A minibinder against an Arthrobacter transcription initiation protein

The starting design is a helical minibinder of 69 residues that lays its third helix across helices and strands of its target, with its second helix touching alongside. The target is a transcription initiation protein from Arthrobacter, possibly a single domain of it. Every structure and outcome here is computed, and none is measured.

Target sequence: MDEFVILLPDDEAAWERLGPAGQEAVYEQHREFARRLEEGGHVLAGGAELDPPRTAKTVRRVAGRTIVSDGPPTDAAEQLSGFYLVQTADPEGLVQACSLLAAGSPVEIRRVARHDTD

Starting binder sequence: MFEDFDKMSDEEKRRRIEEAKEKAKKMKSKEELEKFLEEVDEGMKKAKRFGDRMLFTILLANVLSALRR

The predicted pose of the binder on its target:
Amino acid sequence: MDEFVILLPDDEAAWERLGPAGQEAVYEQHREFARRLEEGGHVLAGGAELDPPRTAKTVRRVAGRTIVSDGPPTDAAEQLSGFYLVQTADPEGLVQACSLLAAGSPVEIRRVARHDTD
Amino acid sequence: MFEDFDKMSDEEKRRRIEEAKEKAKKMKSKEELEKFLEEVDEGMKKAKRFGDRMLFTILLANVLSALRR
């Protein structure tokens, strides 16, 4: 199996403004996502919520000097709030299941590079 | 086992989810697992934070896996 990271958009403000019916719909999306992962033989191995993007540190090298700034990189338009780790032998099926999470903002899916360092 | 989950510290939340995953692994009857799934669903419905929804999504996937086996 390969492992994939699924980068989740920041939707907390949208969550709070949804009201009960909208929040139930988001809950149903996550419930159905879990069911699709199981049906497709995908293993939801982990994940975590991230603190808001404004709390990030960005580190770069400029002319040999290390510069640390608050917040994401200058052109980071994405608002990430979390990630899942999913192991699968069927990446296309995983991509289809992730459509359930992309109703508001896009969800990025990236394979974890393989390293045979047993 | 998820009463007042939203008021727990992040460490307590993670510990509680791991305990629930282990509990599901030990359940042998379909009836126990189905009842536990209802409890997980109830906790997930009450989740207010995005991170709490993620923790419950992970737990839900684990319980569903246990039911299939």

On the binder's second helix, D41 forms a salt bridge with target R31, while M44 and K45 rest against target Y27. On the third, F50, M54, T57, I58 and A61 face the target's strands, including L8, L44 and Y84. Binder L60, L64 and R68 follow a target helix from R31 to E38. Each step edits the parent sequence, meaning the best design so far, and is compared with it.

The first step, S65G, leaves the score about level. Binder S65, late in the third helix, only grazes target E38. Glycine makes a backbone hydrogen bond to that residue, but with no evident benefit, so serine stays.

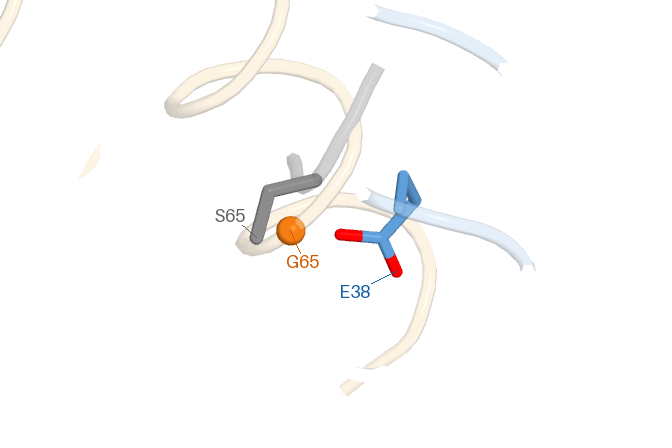
S65G beside target E38, with the old side chain in gray, the new residue in orange and target residues in blue. In every panel, a dashed line is a polar contact in that particular model; the text follows the consensus of the predictions, so the two can differ.

S65D also ranks alongside the parent sequence and is not kept. Aspartate brushes target E38 as lightly as serine does. Since both glycine and an acid are tolerated, this position probably lies at the margin of the interface.

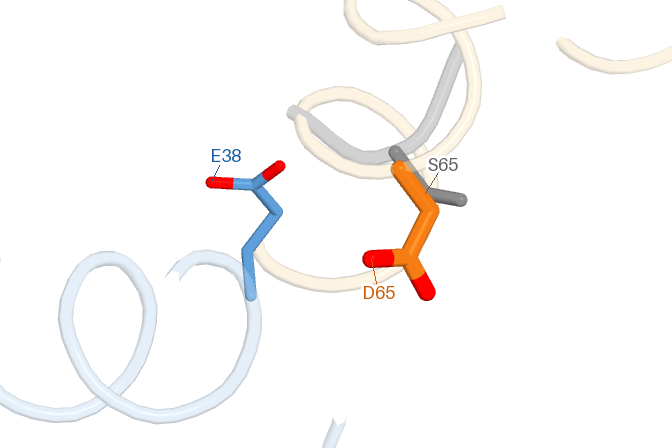
S65D with target E38.

With G51H, the modelled interface deteriorates. Binder G51 makes only glancing contact with target E49, and with histidine there the binder cannot be placed reliably. A ring may need more room than this site offers, though no dependable new contacts are available to confirm that.

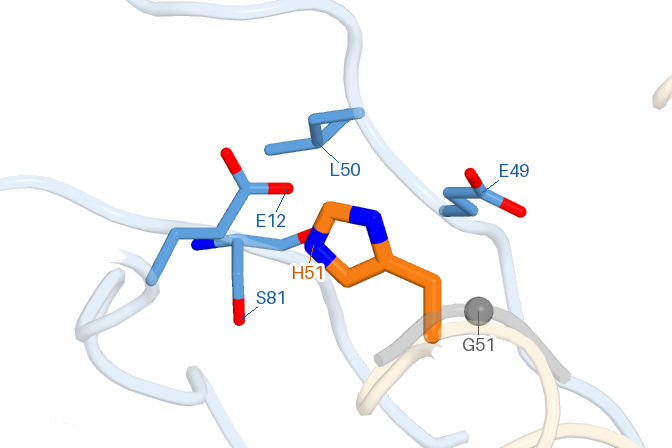
G51H among target E12, E49, L50 and S81.

M54H scores below the parent sequence. Methionine nestles among target L8, G47, A48, E49, F83 and Y84, whereas the histidine variant has no trustworthy docking. A rigid, polar ring is plausibly a poor substitute for a flexible hydrocarbon-rich chain on this largely nonpolar patch.

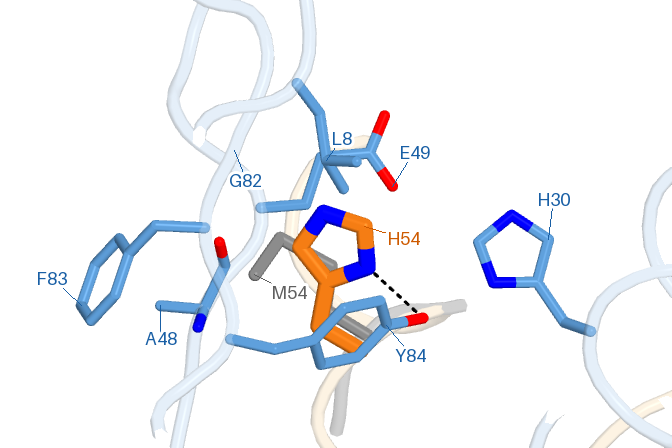
M54H with target L8, A48, E49, F83 and Y84.

Next, L60D ranks lower. Leucine lies against target R31 and A34, and after the edit the binding arrangement is uncertain. An acid near arginine may look attractive, but arginine also has a nonpolar stem, and covering that stem and the alanine may matter more here.

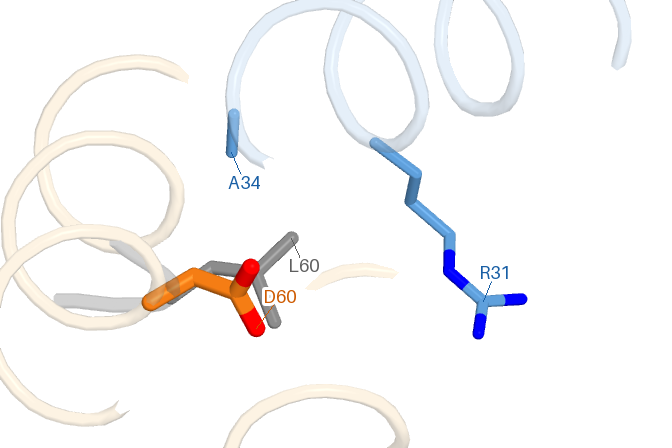
L60D beside target R31 and A34.

K45I makes no appreciable difference to the score. Binder K45 leans on target Y27 while holding its positive charge near target R31. Isoleucine removes that like-charge pairing but finds no lasting contact of its own, so the gain and loss may cancel. The parent sequence is unchanged.

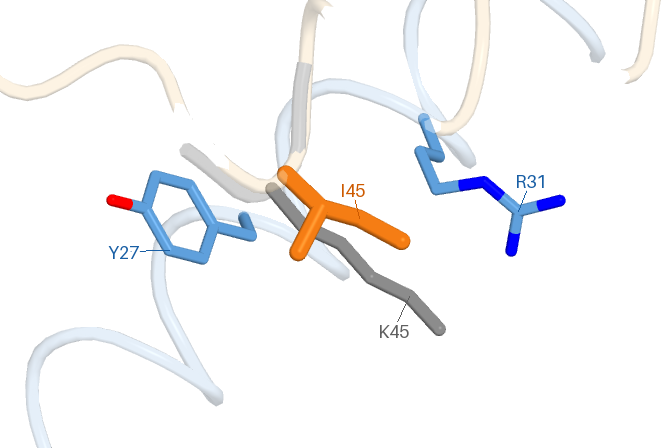
K45I with target Y27 and R31.

T57W is inferior by the score. Threonine sits against target Y84 in the middle of the binding face, and the tryptophan variant yields no convincing complex. The likely difficulty is bulk, since a large indole could hold the helix away from the target.

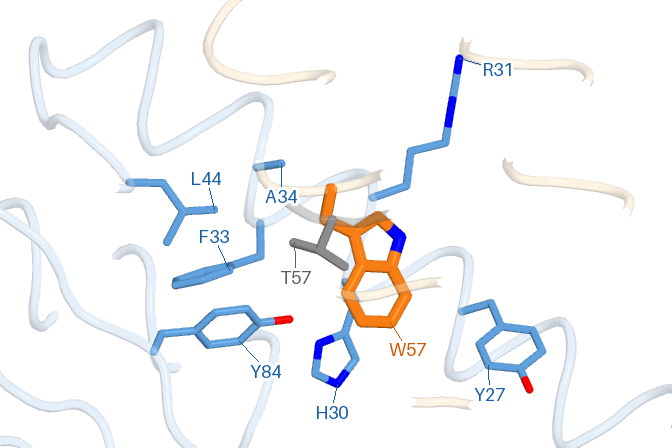
T57W among target H30, F33, A34, L44 and Y84.

With K45N, the modelled interface improves. Where lysine placed a like charge near target R31, asparagine forms a hydrogen bond to it. Elsewhere, binder F50 gains contact with target E49 and binder A61 with target A34, while binder R49 loses its salt bridge to target E49. Isoleucine removed the charge without benefit, which suggests that the hydrogen bond is what counts. K45N joins the parent sequence.

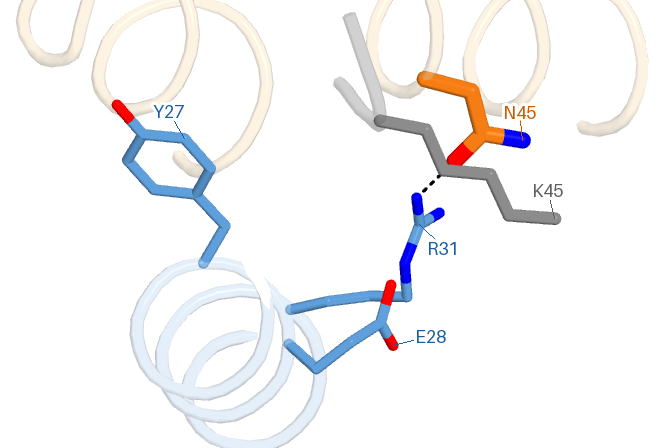
K45N with target Y27, E28 and R31.

D41N scores about the same as this new parent sequence. The salt bridge from binder D41 to target R31 becomes a hydrogen bond, so a neutral polar partner appears to serve about as well as a charged one. Aspartate is retained.

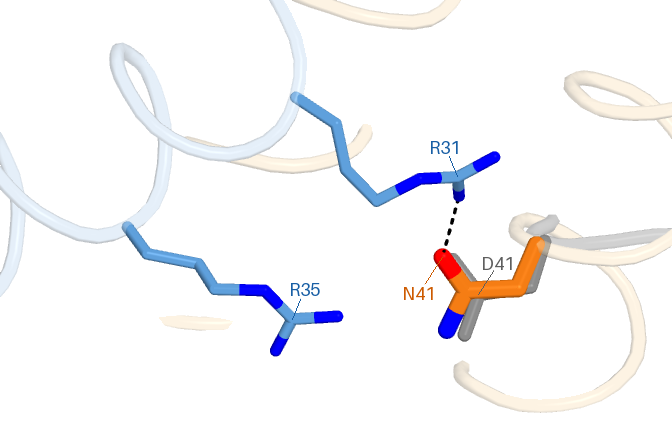
D41N beside target R31 and R35.

N45Q ranks lower. Glutamine carries the same amide as asparagine on a chain one carbon longer, and it settles against target Y27 instead of bonding to target R31. Taken with lysine and isoleucine, this suggests that position 45 needs both a hydrogen bond acceptor and a suitable reach.

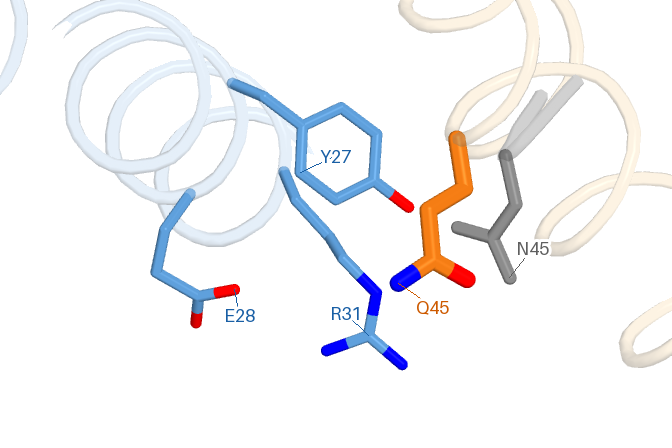
N45Q with target Y27, E28 and R31.

F50V scores far below the parent sequence. At this stage, binder F50 contacts target Y27, H30 and E49 from the start of the third helix. With valine, the prediction gives no secure placement. Both residues are hydrophobic, so the size or flat shape of the ring is probably what is missed.

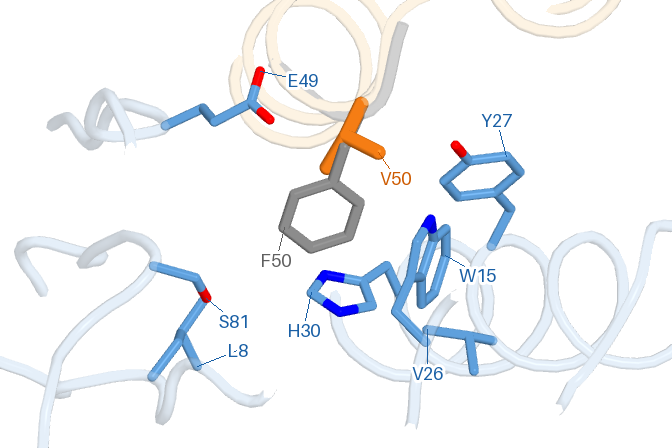
F50V among target L8, W15, Y27, H30, E49 and S81.

With I58T, the modelled interface deteriorates sharply. Isoleucine covers target L44, G46, G47 and Y84, while the threonine variant's position is unresolved. Glycines leave a shallow surface that a partner's side chain can fill. Threonine keeps isoleucine's branching but is shorter, and may bury a hydroxyl without a partner.

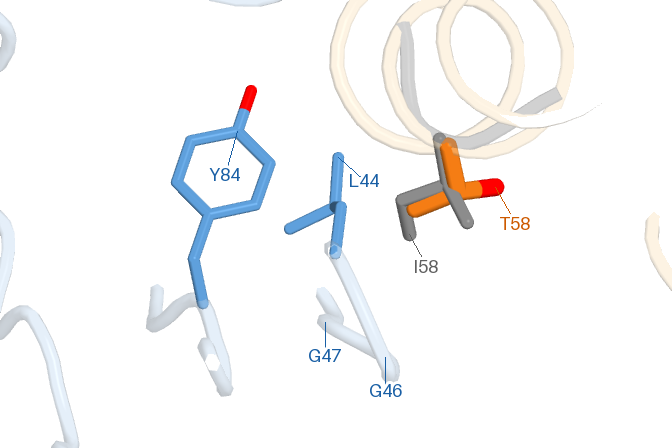
I58T with target L44, G46, G47 and Y84.

L60S ranks far lower. Leucine's contacts with target R31 and A34 again give way to an unreliable model. Both aspartate and neutral serine do poorly here, which points to lost nonpolar packing as the shared cause. They were made in different parent sequences, so the sizes of their setbacks are not directly comparable.

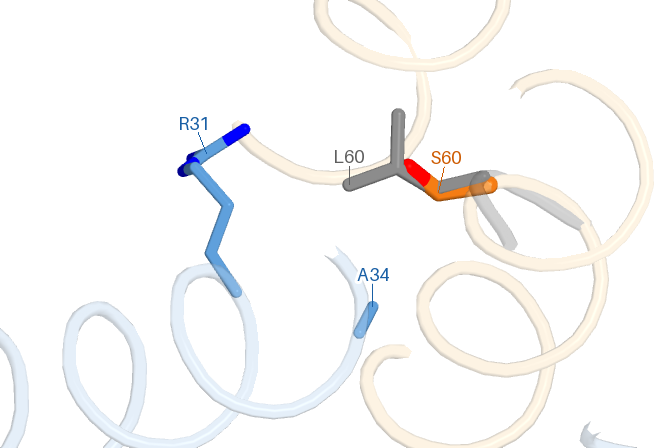
L60S beside target R31 and A34.

L64F is markedly inferior by the score. Leucine fits against target R35 and E38, whose side chains offer nonpolar stems beneath charged tips. No clear binding mode emerges with phenylalanine, perhaps because its broad, rigid ring cannot occupy the same space.

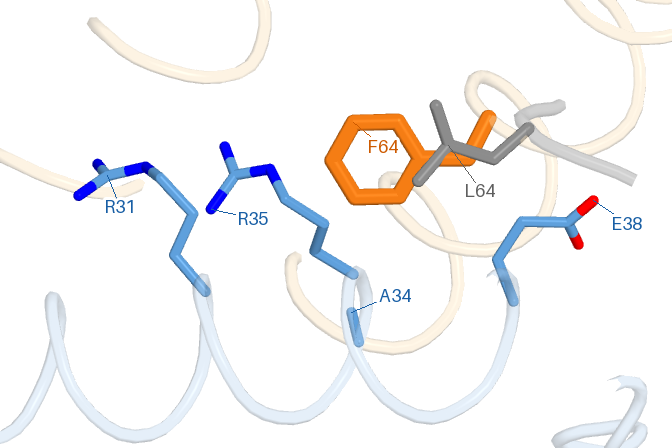
L64F with target R31, A34, R35 and E38.

M54R falls far below the parent sequence in score. Methionine here touches target L8, A48, E49 and Y84, and the arginine variant cannot be docked with confidence. Despite the nearby glutamate, burying a long, charged side chain is probably costly, in keeping with the histidine result.

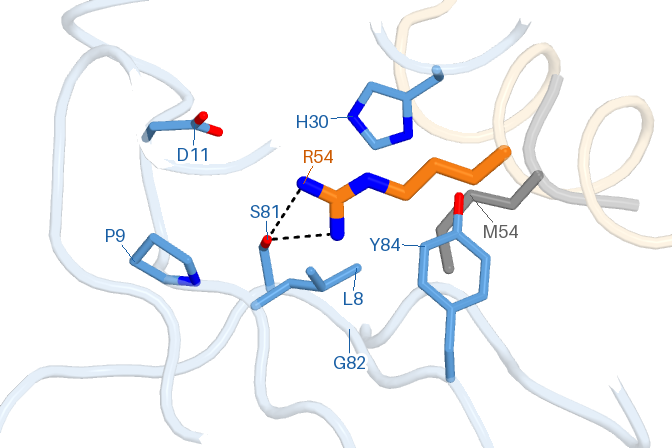
M54R among target L8, D11, H30, S81 and Y84.

M54I scores far above the parent sequence. Isoleucine keeps methionine's contacts with target L8 and E49, though not those with A48 and Y84 in this model. The surroundings shift too: binder M44 and A47 gain contact with target Y27, binder K48 loses its backbone hydrogen bond to that tyrosine, and binder F50 leaves target Y27 and H30. Binder D10 also approaches the like-charged target D51.

These contacts do not readily explain so large a gain. One possibility is that a compact, less flexible nonpolar side chain seats the helix better than methionine, without the polarity of histidine or arginine. M54I is carried forward with K45N.

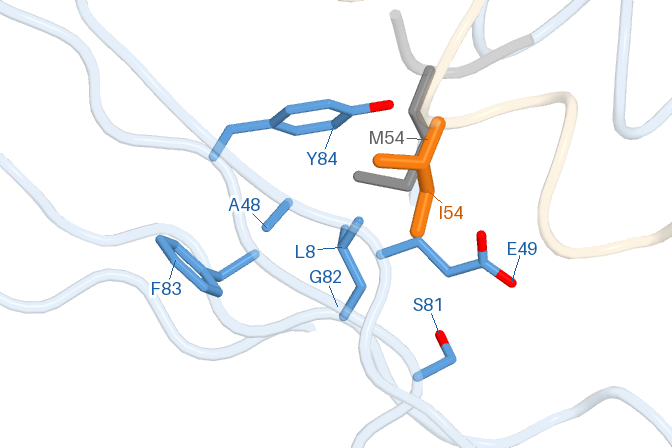
M54I with target L8, A48, E49, G82 and Y84.

After K48E, the modelled interface deteriorates greatly. Binder K48, in the loop before the third helix, only skims target W15 and Y27, yet the glutamate variant has no dependable placement. Such light contacts do not account for the result. The target is acidic overall, so reversing a positive charge may introduce repulsion over a longer range.

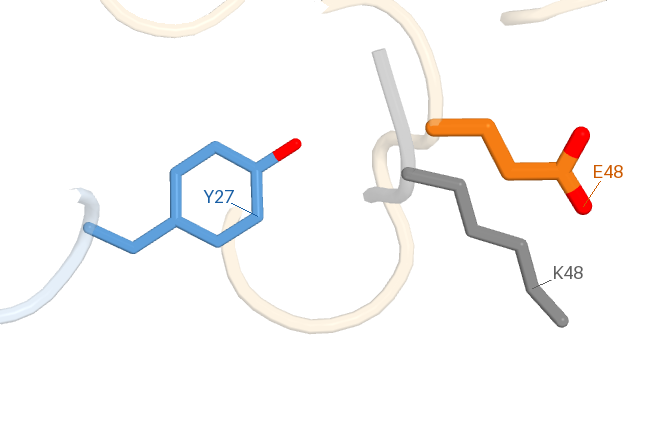
K48E beside target Y27.

R53S ranks much lower. In the parent sequence, binder R53 lies along target Y27 and H30, makes a backbone hydrogen bond to Y27, and hydrogen bonds to target H30 and S81. Serine retains only the packing against Y27. Binder M44 gains contact with target H30, and binder F50 moves from target D11 and E12 to L8 and H30. These adjustments apparently cannot replace arginine's long stem and polar tip.

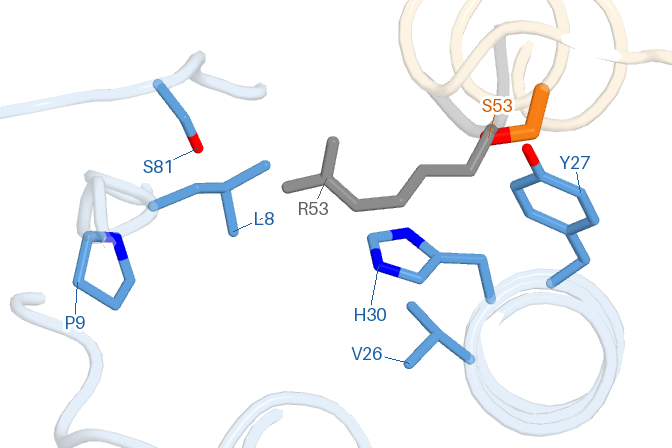
R53S among target L8, Y27, H30 and S81.

A61Y is superior by the score. Alanine touches only target L44, while tyrosine spreads over target L37, E38, V43 and L44 and hydrogen bonds to the backbone of target H42 and L44. Elsewhere, binder R53 takes over from binder R49 as the salt bridge partner of target E49, adds a backbone hydrogen bond to it and gives up its hydrogen bond to target H30. Binder F50 gains contact with target S81. The tyrosine probably helps by filling space between the target's helix and strand while satisfying backbone groups there. The edit is kept.

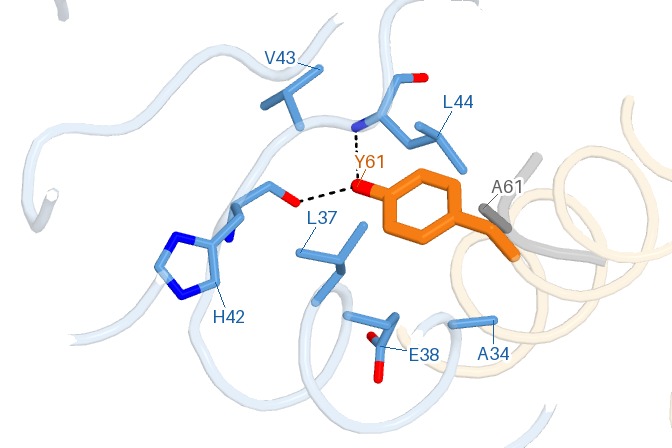
A61Y with target L37, E38, H42, V43 and L44.

The best design overall is K45N/M54I/A61Y. It ranks far above the starting design, and its interface is predicted with confidence.

Final binder sequence: MFEDFDKMSDEEKRRRIEEAKEKAKKMKSKEELEKFLEEVDEGMNKAKRFGDRILFTILLYNVLSALRR

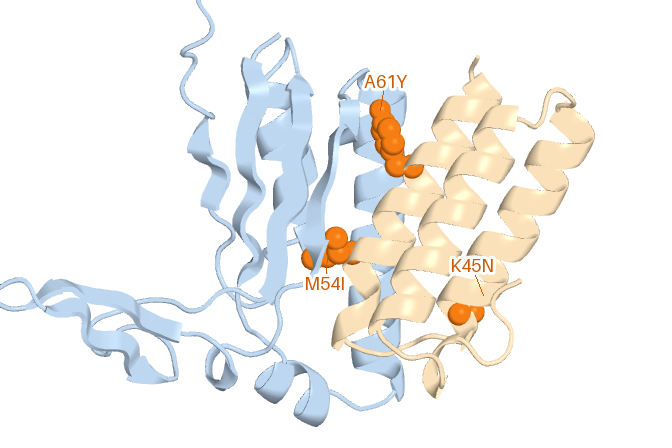
The whole final complex, with the target in pale blue, the binder in pale orange and the side chains of K45N/M54I/A61Y as orange spheres.

Against this target, the predictions favor a third helix with a closely fitted nonpolar face. Isoleucines at binder positions 54 and 58 cover the strand surface around target L8, L44 and Y84, and leucines at 60 and 64 lie along the target helix from R31 to E38. Aromatic rings suit particular sites: phenylalanine at binder position 50, and tyrosine at 61, where it can also bond to the target's backbone. Position 57 prefers small threonine to tryptophan.

Around that face, the predictions favor arginine at binder position 53, reaching target Y27, H30, E49 and S81, and lysine at 48, which pairs with target E24 in the final model. Target R31 is best served by short polar partners, with asparagine at binder position 45 and aspartate or asparagine at 41. Position 65 is indifferent to the edits tried. The changes to avoid in the binder are polar or charged residues at 54, 58 and 60, bulky rings at 51, 57 and 64, much smaller side chains at 50 and 53, a longer amide at 45 and a negative charge at 48.